The target is a bacterial phosphoesterase.

Target sequence: MKVGLISDTHIPEATNSLWPHVFEMFEGVECILHAGDIYDLSIIDALHEIAPTYAARGNGDDGASGRNTQPDDDRLRDSWLLDLNGFKVGLTHYVPMPEMPPNLTVSNWIKRLYPDDQPDVLVYGDTHVEQINHFDGVLCVNPGSPTLPHNLNTQLGTIGFLDLSESKPTASIHQLTETGMMPFDWENSRRPW

Starting binder sequence: MREVIDWLKGLYDYAERDAEEIGNNLLPGAIAERIETRFKMALEEYGGEMTEEERDEFYRVKDERMKRLLEIIEELKRRA

This is the structural model for those sequences.
Amino acid sequence: MKVGLISDTHIPEATNSLWPHVFEMFEGVECILHAGDIYDLSIIDALHEIAPTYAARGNGDDGASGRNTQPDDDRLRDSWLLDLNGFKVGLTHYVPMPEMPPNLTVSNWIKRLYPDDQPDVLVYGDTHVEQINHFDGVLCVNPGSPTLPHNLNTQLGTIGFLDLSESKPTASIHQLTETGMMPFDWENSRRPW
Amino acid sequence: MREVIDWLKGLYDYAERDAEEIGNNLLPGAIAERIETRFKMALEEYGGEMTEEERDEFYRVKDERMKRLLEIIEELKRRA
Repeated sequence: MKVGLISDTHIPEATNSLWPHVFEMFEGVECILHAGDIYDLSIIDALHEIAPTYAARGNGDDGASGRNTQPDDDRLRDSWLLDLNGFKVGLTHYVPMPEMPPNLTVSNWIKRLYPDDQPDVLVYGDTHVEQINHFDGVLCVNPGSPTLPHNLNTQLGTIGFLDLSESKPTASIHQLTETGMMPFDWENSRRPW
Repeated sequence: MREVIDWLKGLYDYAERDAEEIGNNLLPGAIAERIETRFKMALEEYGGEMTEEERDEFYRVKDERMKRLLEIIEELKRRA
């Protein structure tokens, strides 16, 4: 099972639309997860034409930034815990990275979001900076932003993928180019935060 | 709530070293925005346990250290 990851699209404020090849790169995924700051829900409609799409509310989607709160629908919630190929996949916008102990840790935040179940994977956004980390056995993935990247090394934007076909989940980040995408060597470009 | 104030100072100490020693790979101001978000979260999480004096100091540290960080970032941009 391959899952497409996208976040912080900020449409139409960042740009009017996603590049057509973003949609092409998600062809063949079985699900798409959007970690929030969507703004215009037509983006979710467009992604849903490719595969079942679930979205978390971001700061720009929940009324906190002076924008209207987006209504609930089958594809949009504050957070999700999904069962995908036998893995529990959490989807939320904000995670406290960097941590500020004792209370504001990734592990404690997960317990707040999912008090009855621990996810195997947590997909998040907010920072516009792509990251792959592990916290207490949870694979935590931020796909960055395809439209408003904050990493100077990925200025055309990024998307991500989950591979859930093996015994352990894995993730990858791909940076966009003008005509497609290429793998991003995140491991050799790591930032602590 | 001295620990939270000290942790905020530590966050700025790290950000200043990162800016000066490693060369910031993020857009100008991205680190500052992330610290601002962390400050707000820490105030929501811990503010009810702070005395008025601790809260005032927490704001002073944020204001003073943010100004210093932004000046460092601007100076490094001028040298590039």

All structures and effects on binding described here are computed predictions, and none comes from a laboratory measurement.

## Step 1: R38Y

Q: In the starting design, our first baseline, helix 2 residue R38 hydrogen-bonds to the target's Y94 and the backbone of M97 and P98, and also lies against P96. What does R38Y do?

A: The change is predicted to be tolerated, without a gain, so the baseline stays. Tyrosine loses target Y94 but keeps the M97 backbone bond and covers P96 to P98 and M100. This loop apparently does not need a positive partner.

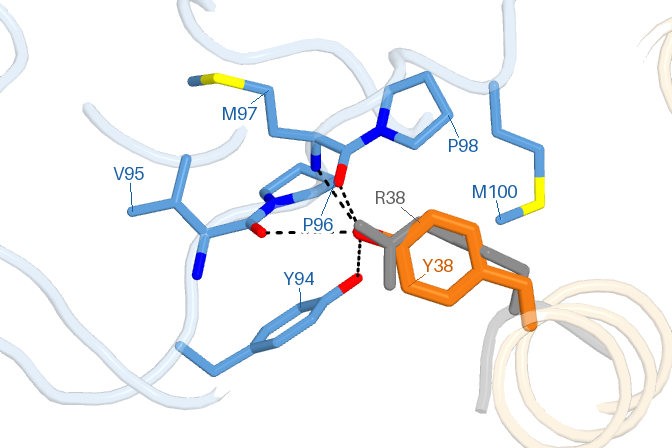
R38Y beside target Y94 to P98 and M100, with the old side chain gray, the new one orange and target residues blue. Dashes in these pictures mark polar contacts in a single prediction; the text goes by what most predictions agree on, which may be fewer bonds.

## Step 2: L11F+A42E

Q: The binder's L11, in helix 1, rests on target P98 and W193, while A42, in helix 2, meets target M100. How does L11F+A42E fare?

A: It ranks far worse, and no reliable complex emerges. Phenylalanine may crowd its site, or glutamate may suit its nonpolar neighbor poorly; the pair cannot tell us which.

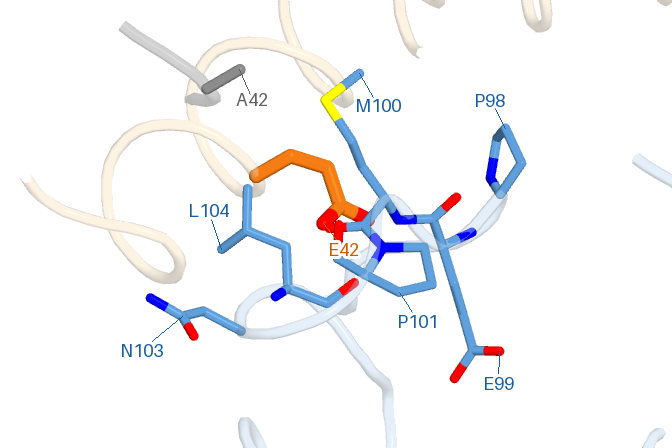
A42E near target P98 to P101, N103 and L104, with the variant laid onto the earlier pose.

## Step 3: N25Y+A30S+R34M+R38Y

Q: Along binder helix 2, N25 shares a backbone hydrogen bond with target L152, A30 touches H150, R34 engages T127 and W193, and R38 holds the Y94 to P98 loop. What follows from N25Y+A30S+R34M+R38Y?

A: Computed binding goes down, and the binder's placement becomes uncertain. R38Y was tolerated alone, so suspicion falls on the other changes or their combination. Methionine, for one, cannot reproduce arginine's side-chain hydrogen bonding.

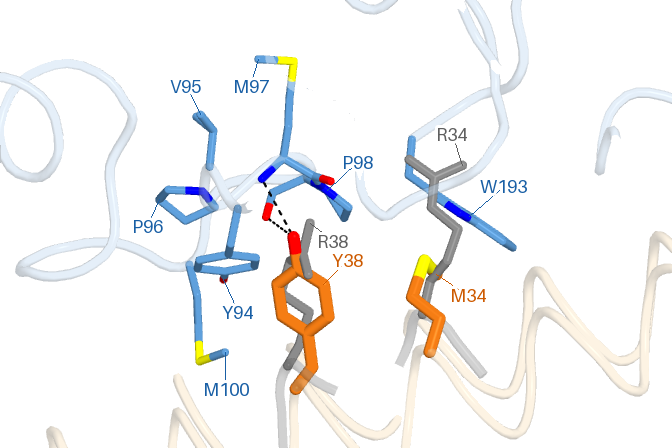
R38Y and R34M near target Y94 to P98, M100 and W193.

## Step 4: D18H+E45D

Q: Binder D18, in helix 1, forms a salt bridge with target R191. E45, in helix 2, forms one with target R112, hydrogen-bonds to N103 and touches L104. What is the effect of D18H+E45D?

A: The pair is expected to reduce affinity and yields no dependable pose. Histidine removes one negative charge and aspartate shortens the reach of the other, so either salt bridge could suffer.

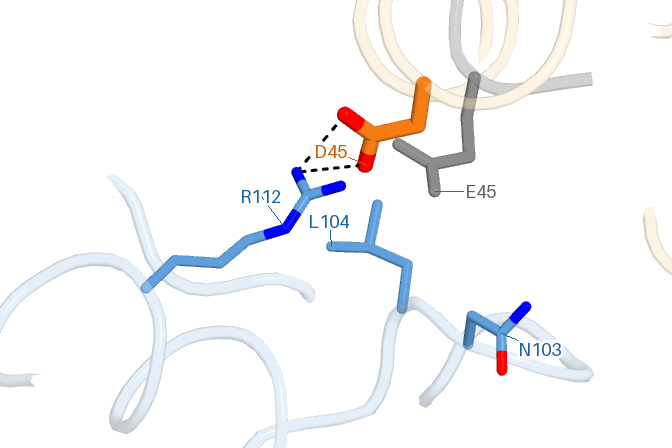
E45D with target N103, L104 and R112.

## Step 5: Y46H

Q: Binder Y46, in helix 2, lies along target P102, N103 and L104 and hydrogen-bonds to the backbone of M100 and N103. How does Y46H compare?

A: The modelled interaction gets weaker, with no settled binding mode. Histidine can also hydrogen-bond, but it is probably too short and polar to fill this loop as tyrosine does.

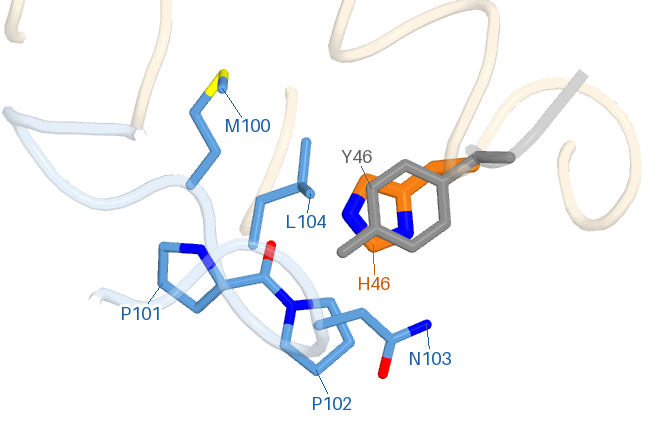
Y46H beside target M100 to L104.

## Step 6: Y14M+I31T

Q: Binder Y14, in helix 1, contacts target P192 and W193, and I31, in helix 2, also leans on W193. What happens with Y14M+I31T?

A: The pair is predicted to be advantageous and becomes the baseline. M14 stays on target W193, while T31 only grazes it and H150. The binder repositions: its V4 reaches target M100, I22 reaches L152, and E33 forms a salt bridge with R67. Binder N25 loses its backbone bond, and L26 leaves target V129 and R191. Less bulk around W193 may allow a better seating, though neither change can be credited alone.

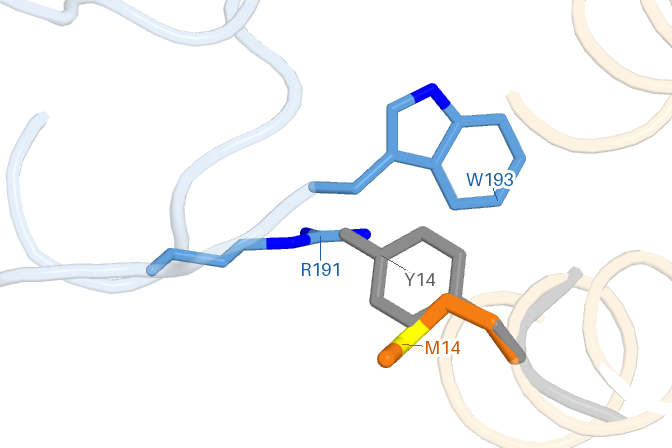
Y14M near target R191 and W193, with the old binder laid onto the new pose.

## Step 7: E3D+W7Y+T37V+E45N

Q: Binder E3 brushes target M100, while W7 sits against it and bonds to the P98 backbone. Binder T37 skims target N59, and E45 pairs with R112. Where does E3D+W7Y+T37V+E45N rank?

A: Far worse than the baseline, and without a trustworthy pose. Asparagine cannot form the salt bridge, and tyrosine offers less surface than tryptophan, but the individual costs are unknown.

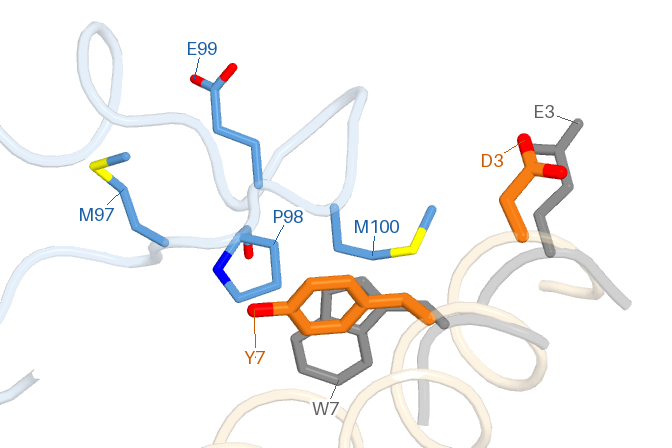
W7Y and E3D near target M97 to M100, with the variant laid onto the earlier pose.

## Step 8: L11K

Q: Binder L11 still lies against target P98 and W193. What does L11K do by itself?

A: Computed binding goes down sharply, and the complex is no longer well defined. The likely cause is a charge placed between nonpolar rings, where it would give up water and find no partner.

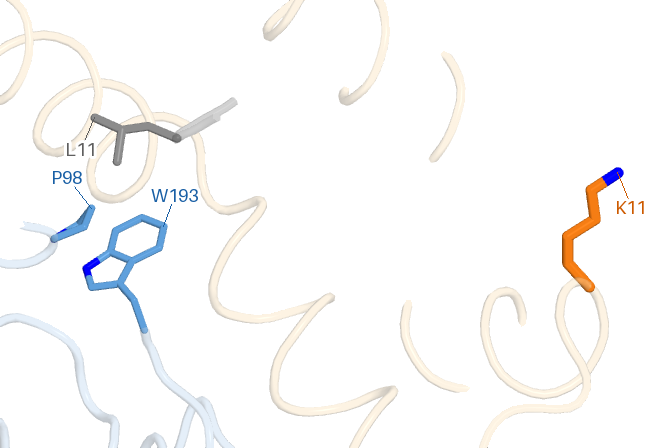
L11K with target P98 and W193, the variant laid onto the earlier pose.

## Step 9: R34E

Q: Binder R34 now lies against target D126 and T127, hydrogen-bonding to H150 and the D126 backbone. What comes of R34E?

A: The reversal is predicted to be severely damaging. Glutamate makes only faint contact with those target residues, and binder R38 loses its packing against target Y94. A shorter, negative side chain cannot donate arginine's hydrogen bonds and is probably repelled by D126.

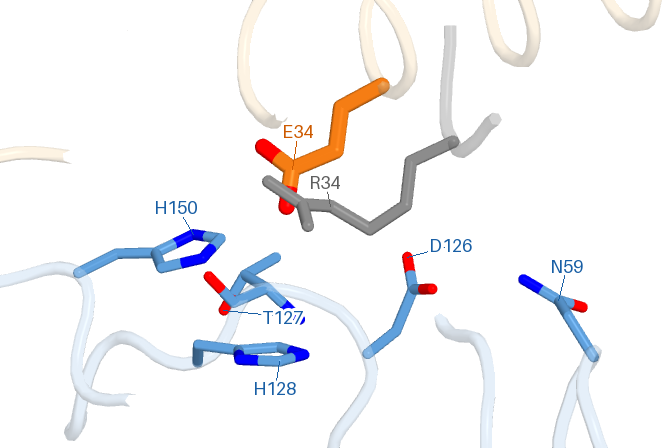
R34E among target N59, D126, T127, H128 and H150.

## Step 10: L27F

Q: Binder L27, early in helix 2, nestles against target H150. How does L27F perform?

A: It ranks worse. Phenylalanine contacts target H10 and L148 instead, and binder R34 gains a bond to the target's T127 backbone. The larger ring may fit poorly beside H150, and the new contacts evidently do not compensate.

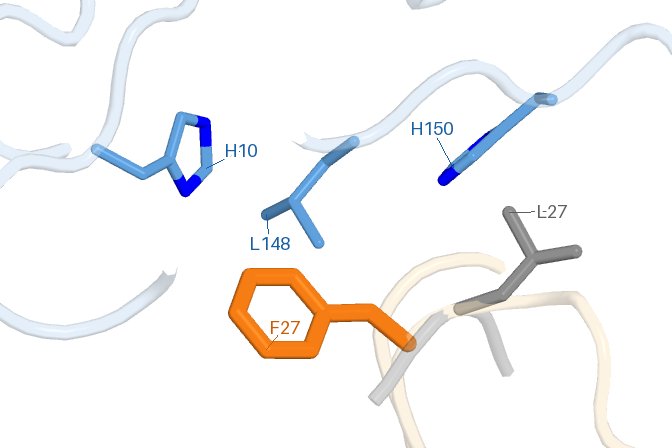
L27F with target H10, L148 and H150.

## Step 11: E45Y

Q: Binder E45 touches target N103 and L104 and makes a salt bridge with R112. What is predicted for E45Y?

A: The modelled interaction gets much weaker, leaving the pose unresolved. Together with the earlier variants carrying aspartate or asparagine here, this suggests that glutamate's charge and length both matter, although only tyrosine is tested alone.

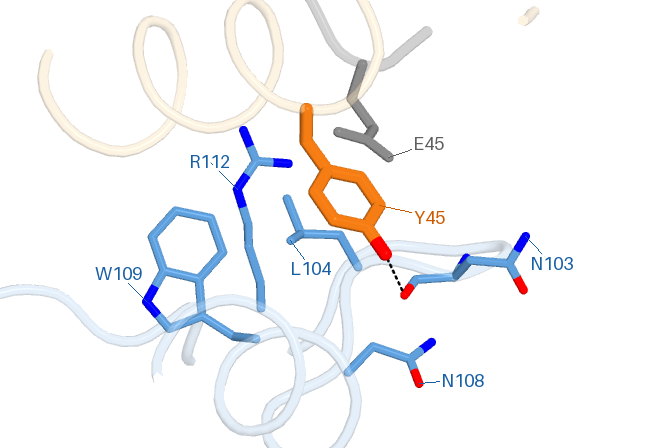
E45Y near target N103, L104, N108, W109 and R112.

## Step 12: L11G+E21K+A30G+Y46F

Q: Binder L11 meets target P98 and W193, and Y46 hydrogen-bonds to the backbone of the target's M100 to L104 loop. Binder E21 and A30 have no persistent target contacts. What about L11G+E21K+A30G+Y46F?

A: The set is expected to reduce affinity greatly, and no convincing complex forms. Losing the leucine side chain, removing tyrosine's hydroxyl and loosening helices with glycine could each contribute.

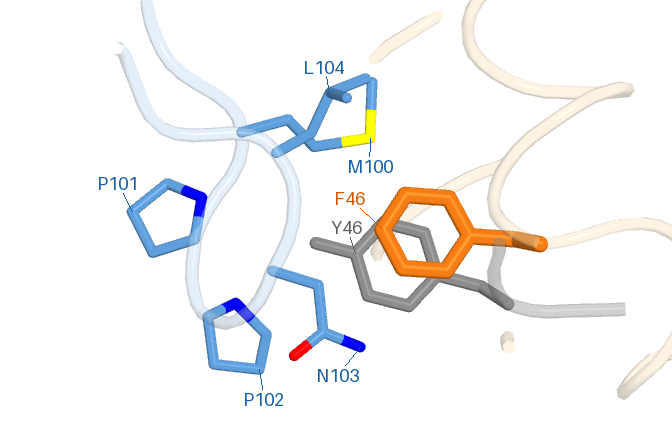
Y46F beside target M100 to L104.

## Step 13: N25Y

Q: In the current baseline, binder N25 has no lasting contact with the target. What does N25Y do alone?

A: Computed binding goes up, and the change is carried forward. Y25 also stays clear of the target, while target H150 gains a hydrogen bond from binder D18 and loses one from binder R34. The effect may be indirect, and the contacts do not explain it. Its presence in step 3, on a different baseline, shows how little a group's result says about one member.

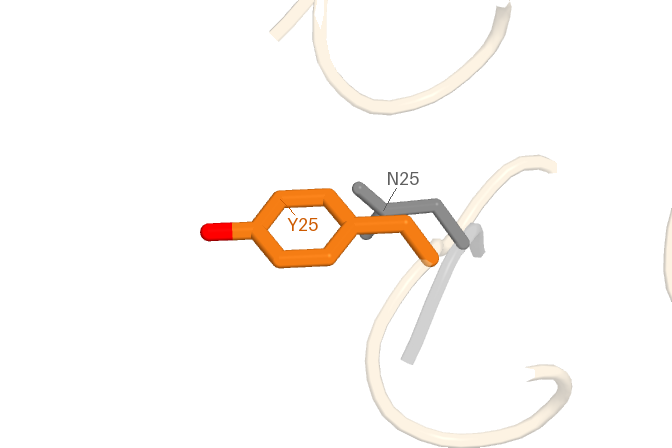
N25Y, with no target residue close enough to be drawn.

## Step 14: P28M+E54L+Y59V+M66Q

Q: Binder P28, in helix 2, and E54, Y59 and M66, in helix 3, all lack regular target contacts. What results from P28M+E54L+Y59V+M66Q?

A: The set is expected to enhance affinity and becomes the baseline. M28 lightly touches target H150, the other three remain off the interface, and binder W7 loses its bond to the target's P98 backbone. These contacts hardly account for the gain. An effect on the binder's own fold is possible, but no change is isolated.

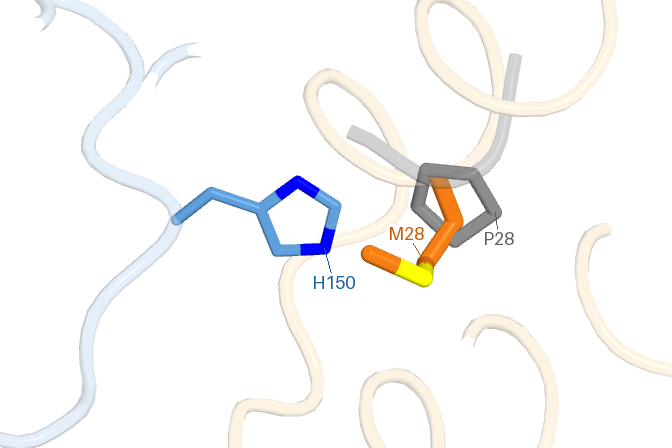
P28M near target H150.

## Step 15: R38E

Q: Binder R38 now touches target Y94, bonds to the M97 backbone and forms a salt bridge with D126. How does R38E fare?

A: It ranks about level, and the baseline keeps arginine. Glutamate gives up the salt bridge but hydrogen-bonds to target Y94 and the M97 backbone and touches P96. Elsewhere, contacts are traded: binder T37 gains target Y94, for example, while binder I22 loses target L152. As with R38Y, the M97 bond survives, so it may matter more than charge.

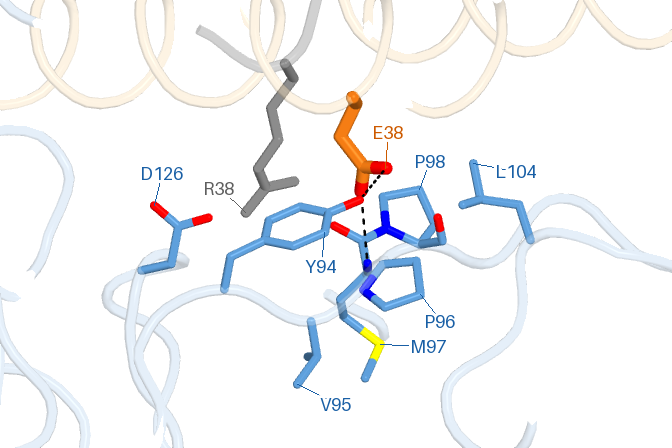
R38E among target Y94 to P98, L104 and D126.

## Step 16: W7N+L11T+R34Y+T37K

Q: Binder W7 covers target M100, L11 meets P98 and W193, R34 engages D126 and T127, and T37 just reaches N59. What is the result of W7N+L11T+R34Y+T37K?

A: It is predicted to be heavily damaging, with no credible placement of the binder. Positions 11 and 34 are already sensitive to single changes, which makes them plausible causes, though the other two may contribute.

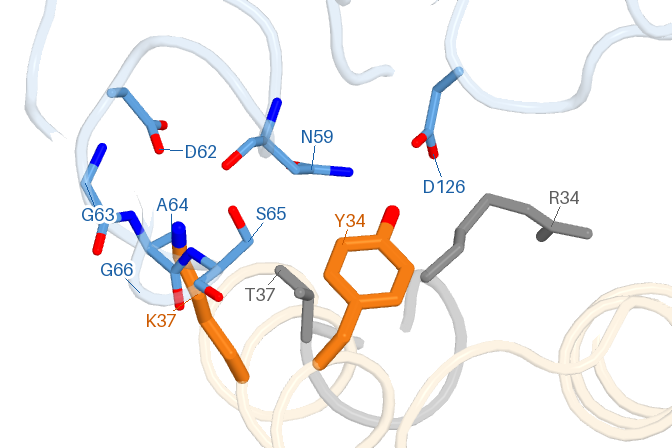
R34Y and T37K near target N59, D62 to G66 and D126, with the variant laid onto the earlier pose.

## Step 17: T31V

Q: Binder T31 rests against target H150. What happens when T31V swaps its hydroxyl for a methyl group?

A: Computed binding is essentially unchanged, and threonine stays. Valine touches target H150 only lightly, and binder R34 adds a bond to the target's T127 backbone. The hydroxyl appears dispensable.

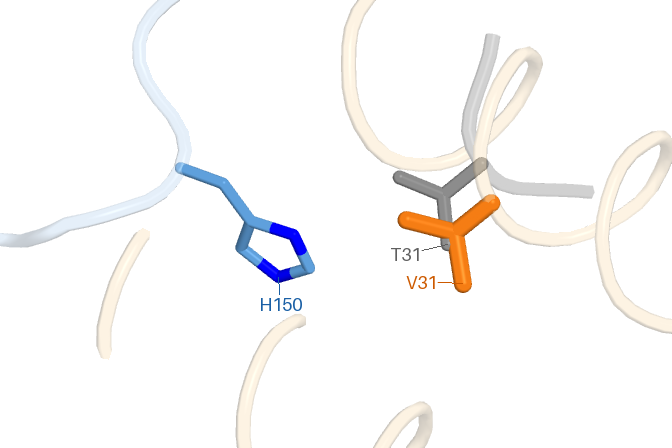
T31V beside target H150.

## What the predictions favor

The best design comes from step 14 and carries Y14M+N25Y+P28M+I31T+E54L+Y59V+M66Q. It ranks far better than the start, with a confidently predicted interface.

Final binder sequence: MREVIDWLKGLYDMAERDAEEIGNYLLMGATAERIETRFKMALEEYGGEMTEELRDEFVRVKDERQKRLLEIIEELKRRA

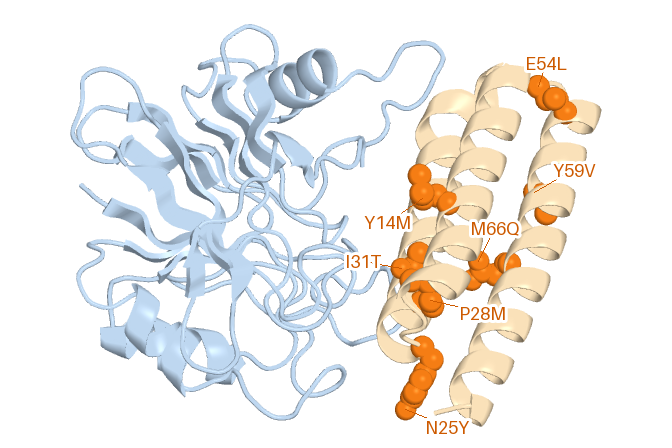
The final complex, with the target pale blue, the binder pale orange and side chains that differ from the start as orange spheres.

The predictions favor a nonpolar face on helix 1, with binder V4 and W7 on target M100, L11 between P98 and W193, and M14 against W193 and R191. Around target H150, they favor leucine over phenylalanine at binder position 27 and accept threonine or valine at 31.

The clearest polar preferences are on helix 2: binder R34 at target D126, E45 at R112, and Y46 along the M100 to L104 backbone. Salt bridges from binder D18 to target R191 and from E33 to R67 add to the modelled interface, as does binder M41 against target Y94 and W109, though none is tested alone. Binder position 38 is permissive, accepting arginine, tyrosine or glutamate, each bonded to the target's M97 backbone.

The changes to avoid, by these predictions, are lysine at binder position 11, extra bulk at 27, a negative charge at 34, loss of the glutamate at 45 and a smaller ring at 46. The computed gains come from keeping those anchors while trimming bulk near target W193 and altering positions with little direct contact.